# Mutating a nanobody against a grass Bet v I/major latex protein

The starting design was a 118-residue nanobody set against helices, strands and loops of its target, a Bet v I/major latex protein domain-containing protein from Poaceae. All structures and binding outcomes here were computed, not measured.

Target sequence: MKGSKSHELEADVSASELWAIYGTLRAAELLPELLPQVLAKTEVLSGDGGVGTILLLTFTQGGTGTEKFVKVDNENYVKEAVAIDGDMLKAGFLSYMIRLEIISKGPDSSVIRSTVEYEFDDGRAELEGLVSTEPLAAAAEVFSKPRSQPSSHVEWRRSYCSRDPDHVA

Starting design: QLQLVESGGGLVQAGGSLRLSCTASGSIASSGWFRQGPGKEREFVASIFVIVGITYYADSVKGRFTISRDNAKNTLYLQMNSLKSEDTAVYYCAATRPGSFIWRFKHWGKGTRVTVSS

The predicted pose of the binder on its target:
């Protein structure tokens, strides 16, 4: 059984500005800082952000994922990453792939489309319940906000405002 | 909404054993145990992907604690063996629903107290 789930977010940010985050290792560097309630850590095991890059993701409440970038299309703003190890494969998914697409809607307007494509054995229909676009939607929300805001430069609020994950969770 | 009810806490001597239970009112995709000791931050103890039975443990409890579940009773267990005074805490059950992100628990029980005496 093959399946797909998608999320779209309209953002008041140019496509090239969003791609500077999504199309590089900048997304991996920012996510543990901006979404500490989701990701505790990202590690670059290999690569520089292009095709062949391998990331190890460690989630805050347990679990891991290892993904490999198999497409980084700087002309069309498309990135694809496949799971090569970690919890989804251990659960029994035959494949688990994330596609990020930035669609320009004007000089200061874009759509962030996040897609999970997956496959599991027909006898494993219960695995559908493990598929979620929520972390991708959360990432889109935080990357769609202006980066020059004081909150982006005042990380000290994070240390005594650690309750942010509680009200989101 | 999903409700989680813990039980099985109590007073136990060091080296002893205790089994915690957590019963859920509906379908869950993953669940786990967290604990908060006196004057400490809440910390991860153990978790399980309910559908497939994959388990994770904090280093401090590996080999001593076992997470499991009974599908028929929709109940999560934490078997705690070789208990130490450092295991004294309020233990919280947590869970995610199907379709939610399985590594981010949004539903929490009220907790059950475990006290390990020397």
């Amino acid at each position: 059984m093959k399946g797909s789930k998608s999320h779209e977010l309209e953002a008041d940010v140019s496509a090239s500005e969003l791609w500077a985050i999504y199309g590089t290792l900048r997304a991996a560097e920012l996510l543990p800082e901006l979404l500490p309630q989701v990701l505790a850590k990202t590690e670059v095991l290999s690569g520089d952000g292009g095709v062949g890059t391998i990331l190890l993701l460690t989630f805050t409440q347990g679990g891991t994922g290892t993904e490999k970038f198999v497409k980084v299309d700087n002309e069309n703003y498309v990135k694809e990453a496949v799971a090569i190890d970690g919890d989804m494969l251990k659960a029994g998914f035959l494949s688990y792939m994330i596609r990020l697409e930035i669609i320009s809607k004007g000089p200061d307007s874009s759509v962030i489309r996040s897609t999970v494509e997956y496959e599991f054995d027909d006898g494993r229909a219960e695995l559908e319940g493990l598929v979620s676009t929520e972390p991708l939607a959360a990432a889109a929300e935080v990357f769609s906000k202006p980066r020059s805001q004081p909150s982006s430069h005042v990380e000290w609020r994070r240390s005594y405002c650690s309750r942010d994950p509680d009200h989101v969770a | 909404q999903l409700q989680l009810v813990e039980s099985g806490g109590g007073l136990v001597q060091a080296g002893g054993s205790l089994r915690l239970s957590c019963t859920a009112s509906g379908s869950i995709a993953s669940s786990g145990w967290f604990r908060q000791g006196p004057g400490k931050e809440r910390e991860f103890v153990a978790s399980i992907f309910v559908i497939v039975g994959i388990t994770y443990y904090a280093d401090s409890v590996k080999g001593r604690f076992t997470i499991s579940r009974d599908n028929a009773k929709n109940t999560l267990y934490l078997q705690m063996n070789s208990l130490k005074s450092e295991d004294t805490a309020v233990y919280y059950c947590a869970a995610t629903r199907p379709g939610s992100f399985i590594w981010r628990f949004k539903h929490w029980g009220k907790g059950t107290r475990v006290t390990v005496s020397s």

Numbering is sequential along each chain, with no antibody scheme. The binder's Tyr56 and Trp103 hydrogen-bonded to target Asp87. Its long third loop, CDR3, made backbone hydrogen bonds to target Gln61, Gly129, Ser132 and Glu134, and covered the target's nonpolar Val38, Phe59, Met88, Leu130 and Pro135. Each variant was built on the best design so far, called the template.

## Y56H, S100K and R104Q

Our model estimated that Y56H, S100K and R104Q together greatly boosted binding. His56 kept tyrosine's hydrogen bond to target Asp87 and added one to the backbone of target Gly62. Where Ser100 had only grazed the surface, the longer, positive Lys100 formed a salt bridge with target Glu134. Gln104 rested on target Val38, as arginine had. The new polar contacts plausibly outweighed losses elsewhere, though no mutation was isolated. This variant became the template.

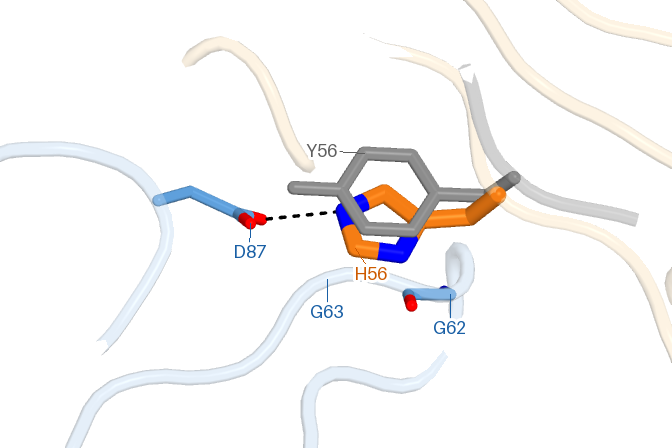
Y56H with target Gly62, Gly63 and Asp87, showing the old side chain in gray, the new in orange and target residues in blue. Throughout, dashed lines are the polar contacts of just the one model drawn; the text counts only contacts that most of the models share.

## S47L

For S47L, the predicted verdict was a severely impaired binder. Ser47 had only brushed target Gln61, yet with leucine the binder could not be placed reliably. The site may have lacked room for a bulky nonpolar side chain. Ser47 stayed.

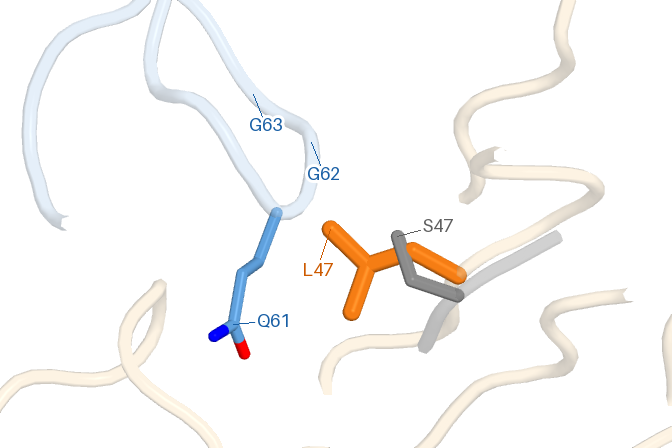
S47L beside target Gln61, Gly62 and Gly63.

## F101N

With F101N, the complex was expected to be more stable. Asn101 gave up phenylalanine's packing on target Val38 and Phe59 but kept the backbone hydrogen bond to target Glu134 and the contact with target Pro135. Binder Gly99 regained a backbone hydrogen bond to target Ser132, and binder Gln104 reached target Gln37. Removing the ring may have let the loop settle better. F101N was carried forward.

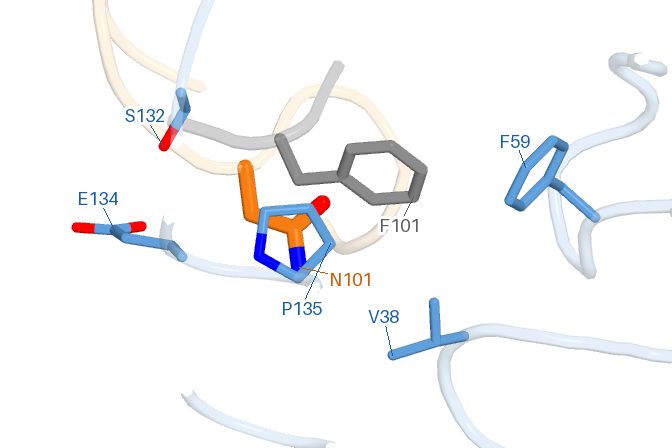
F101N among target Val38, Phe59, Ser132, Glu134 and Pro135.

## S47T and G99M

The main point about S47T with G99M was that it sharply weakened the modelled interaction. In the template, Ser47 hydrogen-bonded to the backbone of target Gln61, and the Gly99 backbone bonded to target Gly129 and Ser132. The variant had no dependable pose. Added bulk at either close approach could have been responsible, and neither mutation was kept.

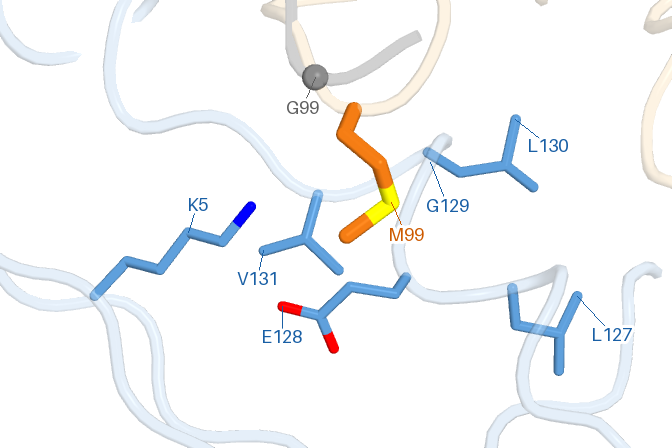
G99M, laid onto the template's pose, near target Lys5 and Leu127 to Val131.

## N101W and I102N

Predicted binding under N101W and I102N was heavily impaired. Trp101 lay against target Ser132 and Pro135 but lost the backbone hydrogen bond to target Glu134. Ile102 had packed on target Leu130 and made a backbone hydrogen bond to target Gln61, whereas Asn102 merely skimmed the latter. Binder Gly99 also lost its hydrogen bonds. A large ring beside a lost hydrophobic contact probably unseated the loop. The template stood.

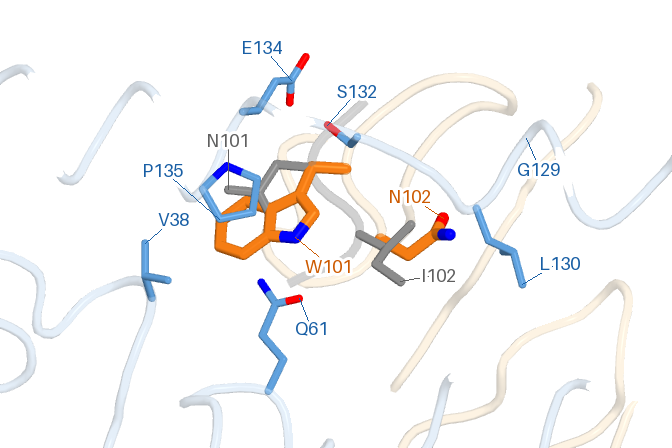
N101W and I102N with target Gln61, Leu130, Ser132, Glu134 and Pro135.

## S47Q, V52F and H56Y

S47Q, V52F and H56Y were computed to be strongly unfavorable together. In the template, Ser47 bonded to target Gln61, Val52 touched target Ala91, and His56 bonded to target Gly62 and Asp87. Each replacement was larger, suggesting crowding, but no trustworthy pose emerged to show where. All were dropped.

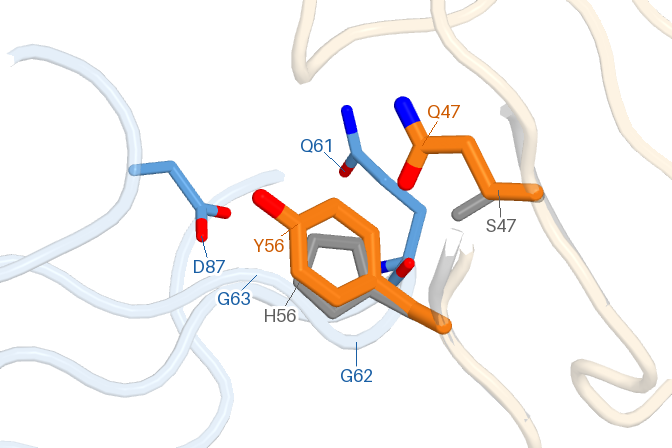
H56Y and S47Q, overlaid on the template's pose, with target Gln61, Gly62, Gly63 and Asp87.

## H56Y and Q104N

The model estimated that H56Y with Q104N greatly diminished binding. Tyr56 still bonded to target Asp87 but not to the backbone of target Gly62. The shorter Asn104 held target Val38 and lost target Gln37. Binder Trp103 traded packing on target Gly63 and Asp87 for a hydrogen bond to the latter. These modest shifts did not fully explain so large a drop. The template was retained.

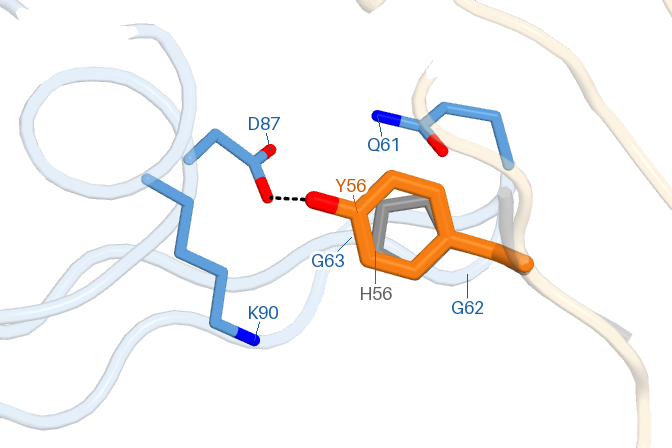
H56Y near target Gln61, Gly62, Gly63, Asp87 and Lys90.

## I51Y

The computed verdict on I51Y was a roughly equivalent binder. Ile51 had touched target Glu126, Gly129 and Leu130, while Tyr51 met only the first. Binder Ser47 and Trp103 also shed some contacts, at no evident cost. The position appeared tolerant, but without a gain Ile51 remained.

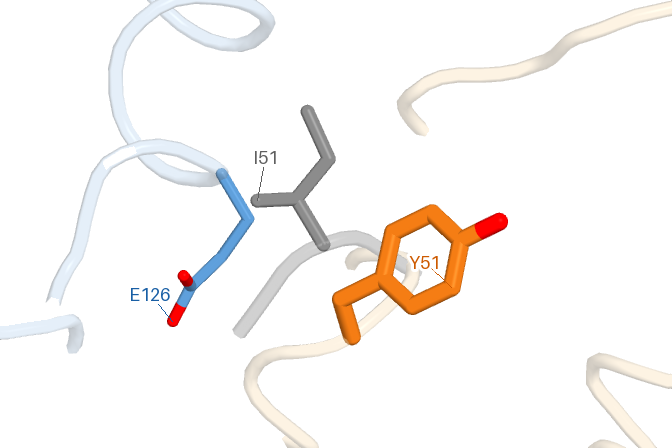
I51Y beside target Glu126, with the old binder laid onto the new pose.

## H56N and W103L

Once the binder acquired H56N and W103L, the complex was predicted to be far less stable. Trp103 had spanned target Phe59, Gln61, Gly63, Asp87, Met88 and Pro135, and His56 had bridged target Gly62 and Asp87. The model found no convincing placement. Leucine probably could not cover the same surface as tryptophan, although either mutation might have sufficed. Both were discarded.

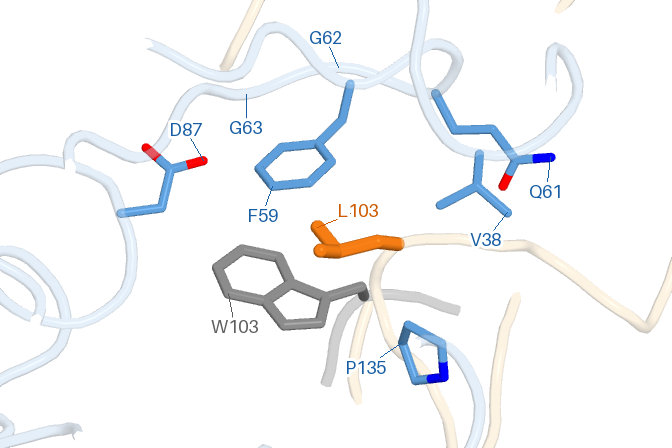
W103L among target Val38, Phe59, Gln61 to Gly63, Asp87 and Pro135.

## H56N

The finding for H56N alone was a much weaker predicted interaction. Again no reliable pose formed, even with binder Trp103 intact. Asparagine can hydrogen-bond, but it is shorter than histidine and has no ring. It presumably could not link target Gly62 and Asp87 while lying against the strand. His56 stayed.

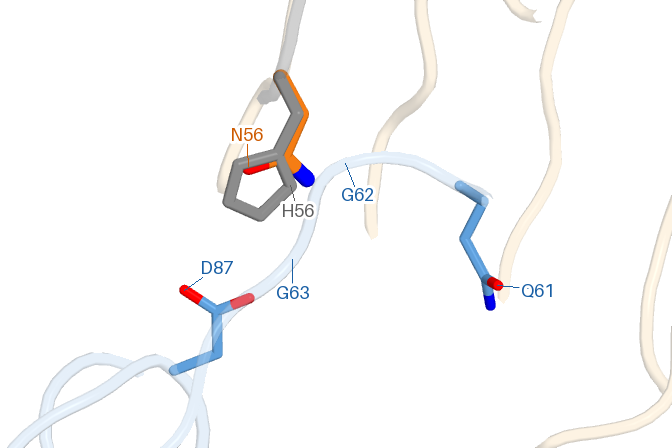
H56N, placed on the template's pose, with target Gln61, Gly62, Gly63 and Asp87.

## N101Y

Modelled binding under N101Y was impaired. Tyr101 kept asparagine's contacts and added packing on target Glu134. However, binder Lys100 stopped packing on that glutamate, and binder Gly99 lost its hydrogen bonds to target Gly129 and Ser132. As with phenylalanine and tryptophan, a ring here seemed to disturb the neighboring backbone. Asn101 was retained.

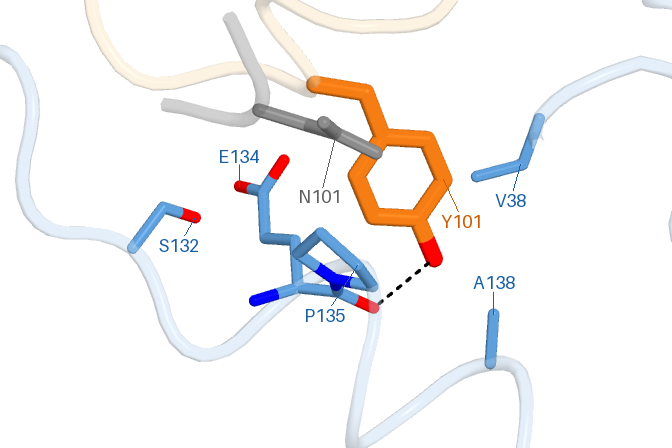
N101Y with target Val38, Ser132, Glu134, Pro135 and Ala138.

## I51V, K100R and Q104Y

Together, I51V, K100R and Q104Y were about neutral for predicted binding. Arg100 preserved the salt bridge to target Glu134, and Tyr104 covered target Gln37 and Val38 as glutamine had. Val51 kept target Glu126 but lost target Gly129 and Leu130. Binder His56 lost its hydrogen bond to target Gly62, suggesting that this bond alone did not explain histidine's value. The template was unchanged.

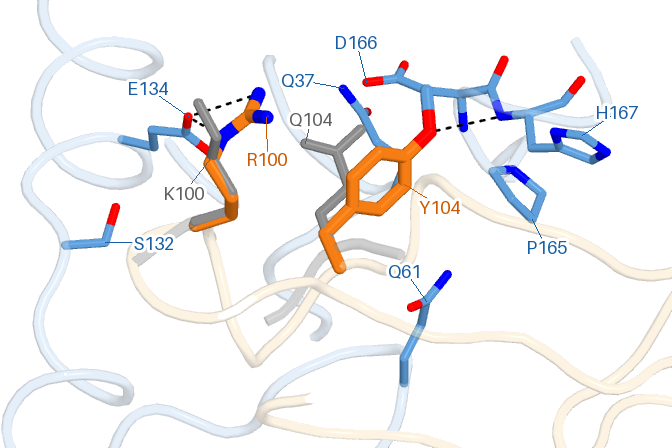
Q104Y and K100R near target Gln37, Gln61, Ser132, Glu134 and Pro165 to His167.

## A29L, G99Q and I102L

Our model estimated that A29L, G99Q and I102L drastically reduced binding. Ala29 had sat at the fringe of target Gly129 and Leu130, with Gly99 bonded to the former and Ile102 packed on the latter. The variant's placement was too uncertain to interpret. Losing glycine's small size and flexibility was one possible cause, inseparable from the other changes. None was adopted.

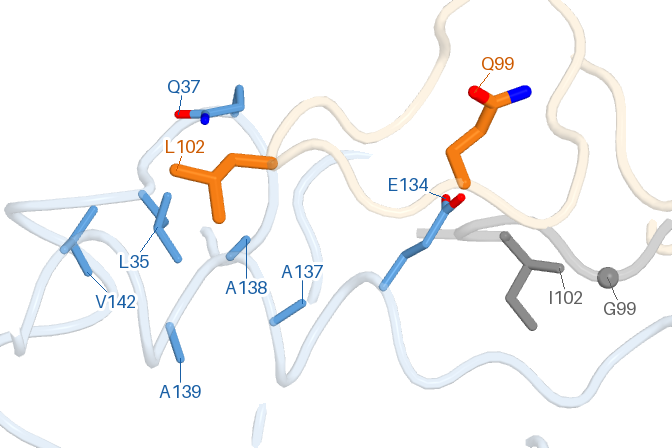
I102L and G99Q, superposed on the template's pose, with target Leu35, Gln37, Glu134, Ala137 to Ala139 and Val142.

## F49I and Q104F

For F49I with Q104F, the predicted verdict was an improved binder. Ile49 kept the contact with target Asp87 and added target Leu130. Phe104 held target Gln37 and Val38 and extended to target Pro165 and Val168. Binder Trp103 gained a hydrogen bond to target Asp87, and binder Ser47 packed against target Gln61. Burying more nonpolar surface likely helped, though each mutation's share was unknown. Both entered the template.

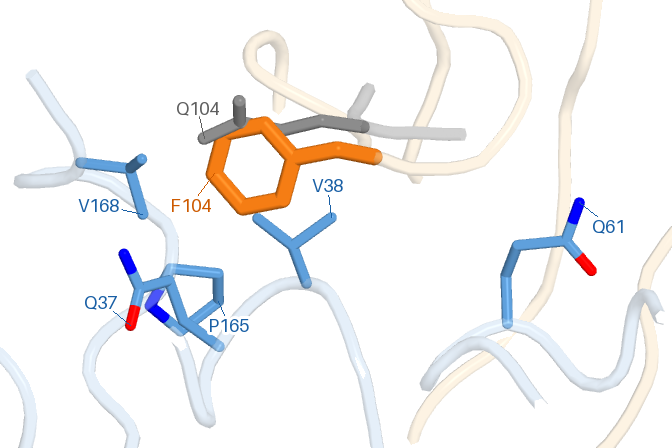
Q104F among target Gln37, Val38, Gln61, Pro165 and Val168.

## P98T, G99D and K106D

With P98T, G99D and K106D, the complex was expected to be less stable. Pro98 and Lys106 had made only glancing contacts, whereas Gly99 had bonded to target Gly129 and Ser132. None of the replacements engaged the target consistently. Binder Ser47 and Ile49 lost contacts too, although binder Asn101 gained some with target Glu134. Lost backbone bonds and added negative charge near an acidic surface may both have mattered. The mutations were not kept.

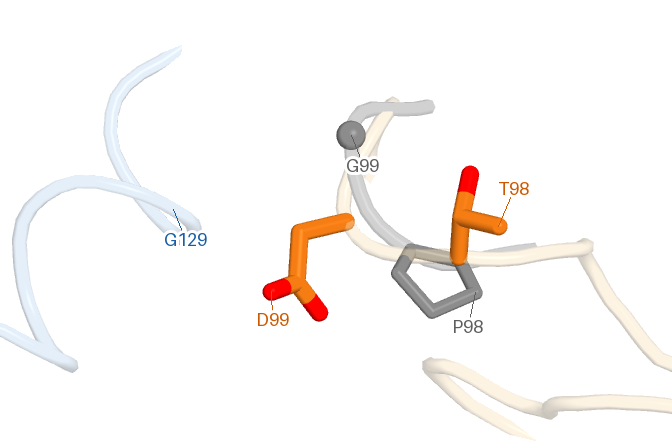
G99D and P98T near target Gly129, with the old binder laid onto the new pose.

## The final design and what this target wants

The best design was the F49I and Q104F variant, which differed from the start by F49I, Y56H, S100K, F101N and R104F. It was predicted to bind far better than the start, with a confidently modelled interface.

Final design: QLQLVESGGGLVQAGGSLRLSCTASGSIASSGWFRQGPGKEREFVASIIVIVGITHYADSVKGRFTISRDNAKNTLYLQMNSLKSEDTAVYYCAATRPGKNIWFFKHWGKGTRVTVSS

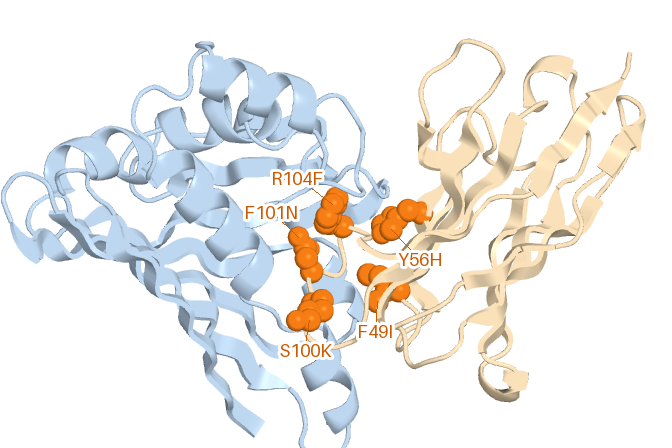
The final complex, with the target pale blue, the binder pale orange and side chains that differ from the start as orange spheres.

The predictions favored a binder gripping target Gln61 to Gly63 and Asp87 with a small serine at 47, a histidine at 56 and a broad tryptophan at 103. Single mutations supported the first two, while the case for Trp103 rested mainly on its contacts. Along target Gly129 to Pro135, they favored glycine at binder position 99, a compact asparagine at 101, and lysine or arginine at 100 facing target Glu134. Nonpolar packing completed the best interface, with binder Ile49 and Ile102 on target Leu130 and binder Phe104 on target Val38, Pro165 and Val168. Binder position 51 tolerated varied sizes.

The predictions argued against leucine at 47, asparagine at 56 and aromatic rings at 101. Every variant replacing Ser47 or Gly99 fared worse, as did the one adding aspartates to CDR3, although most of that evidence came from combined mutations.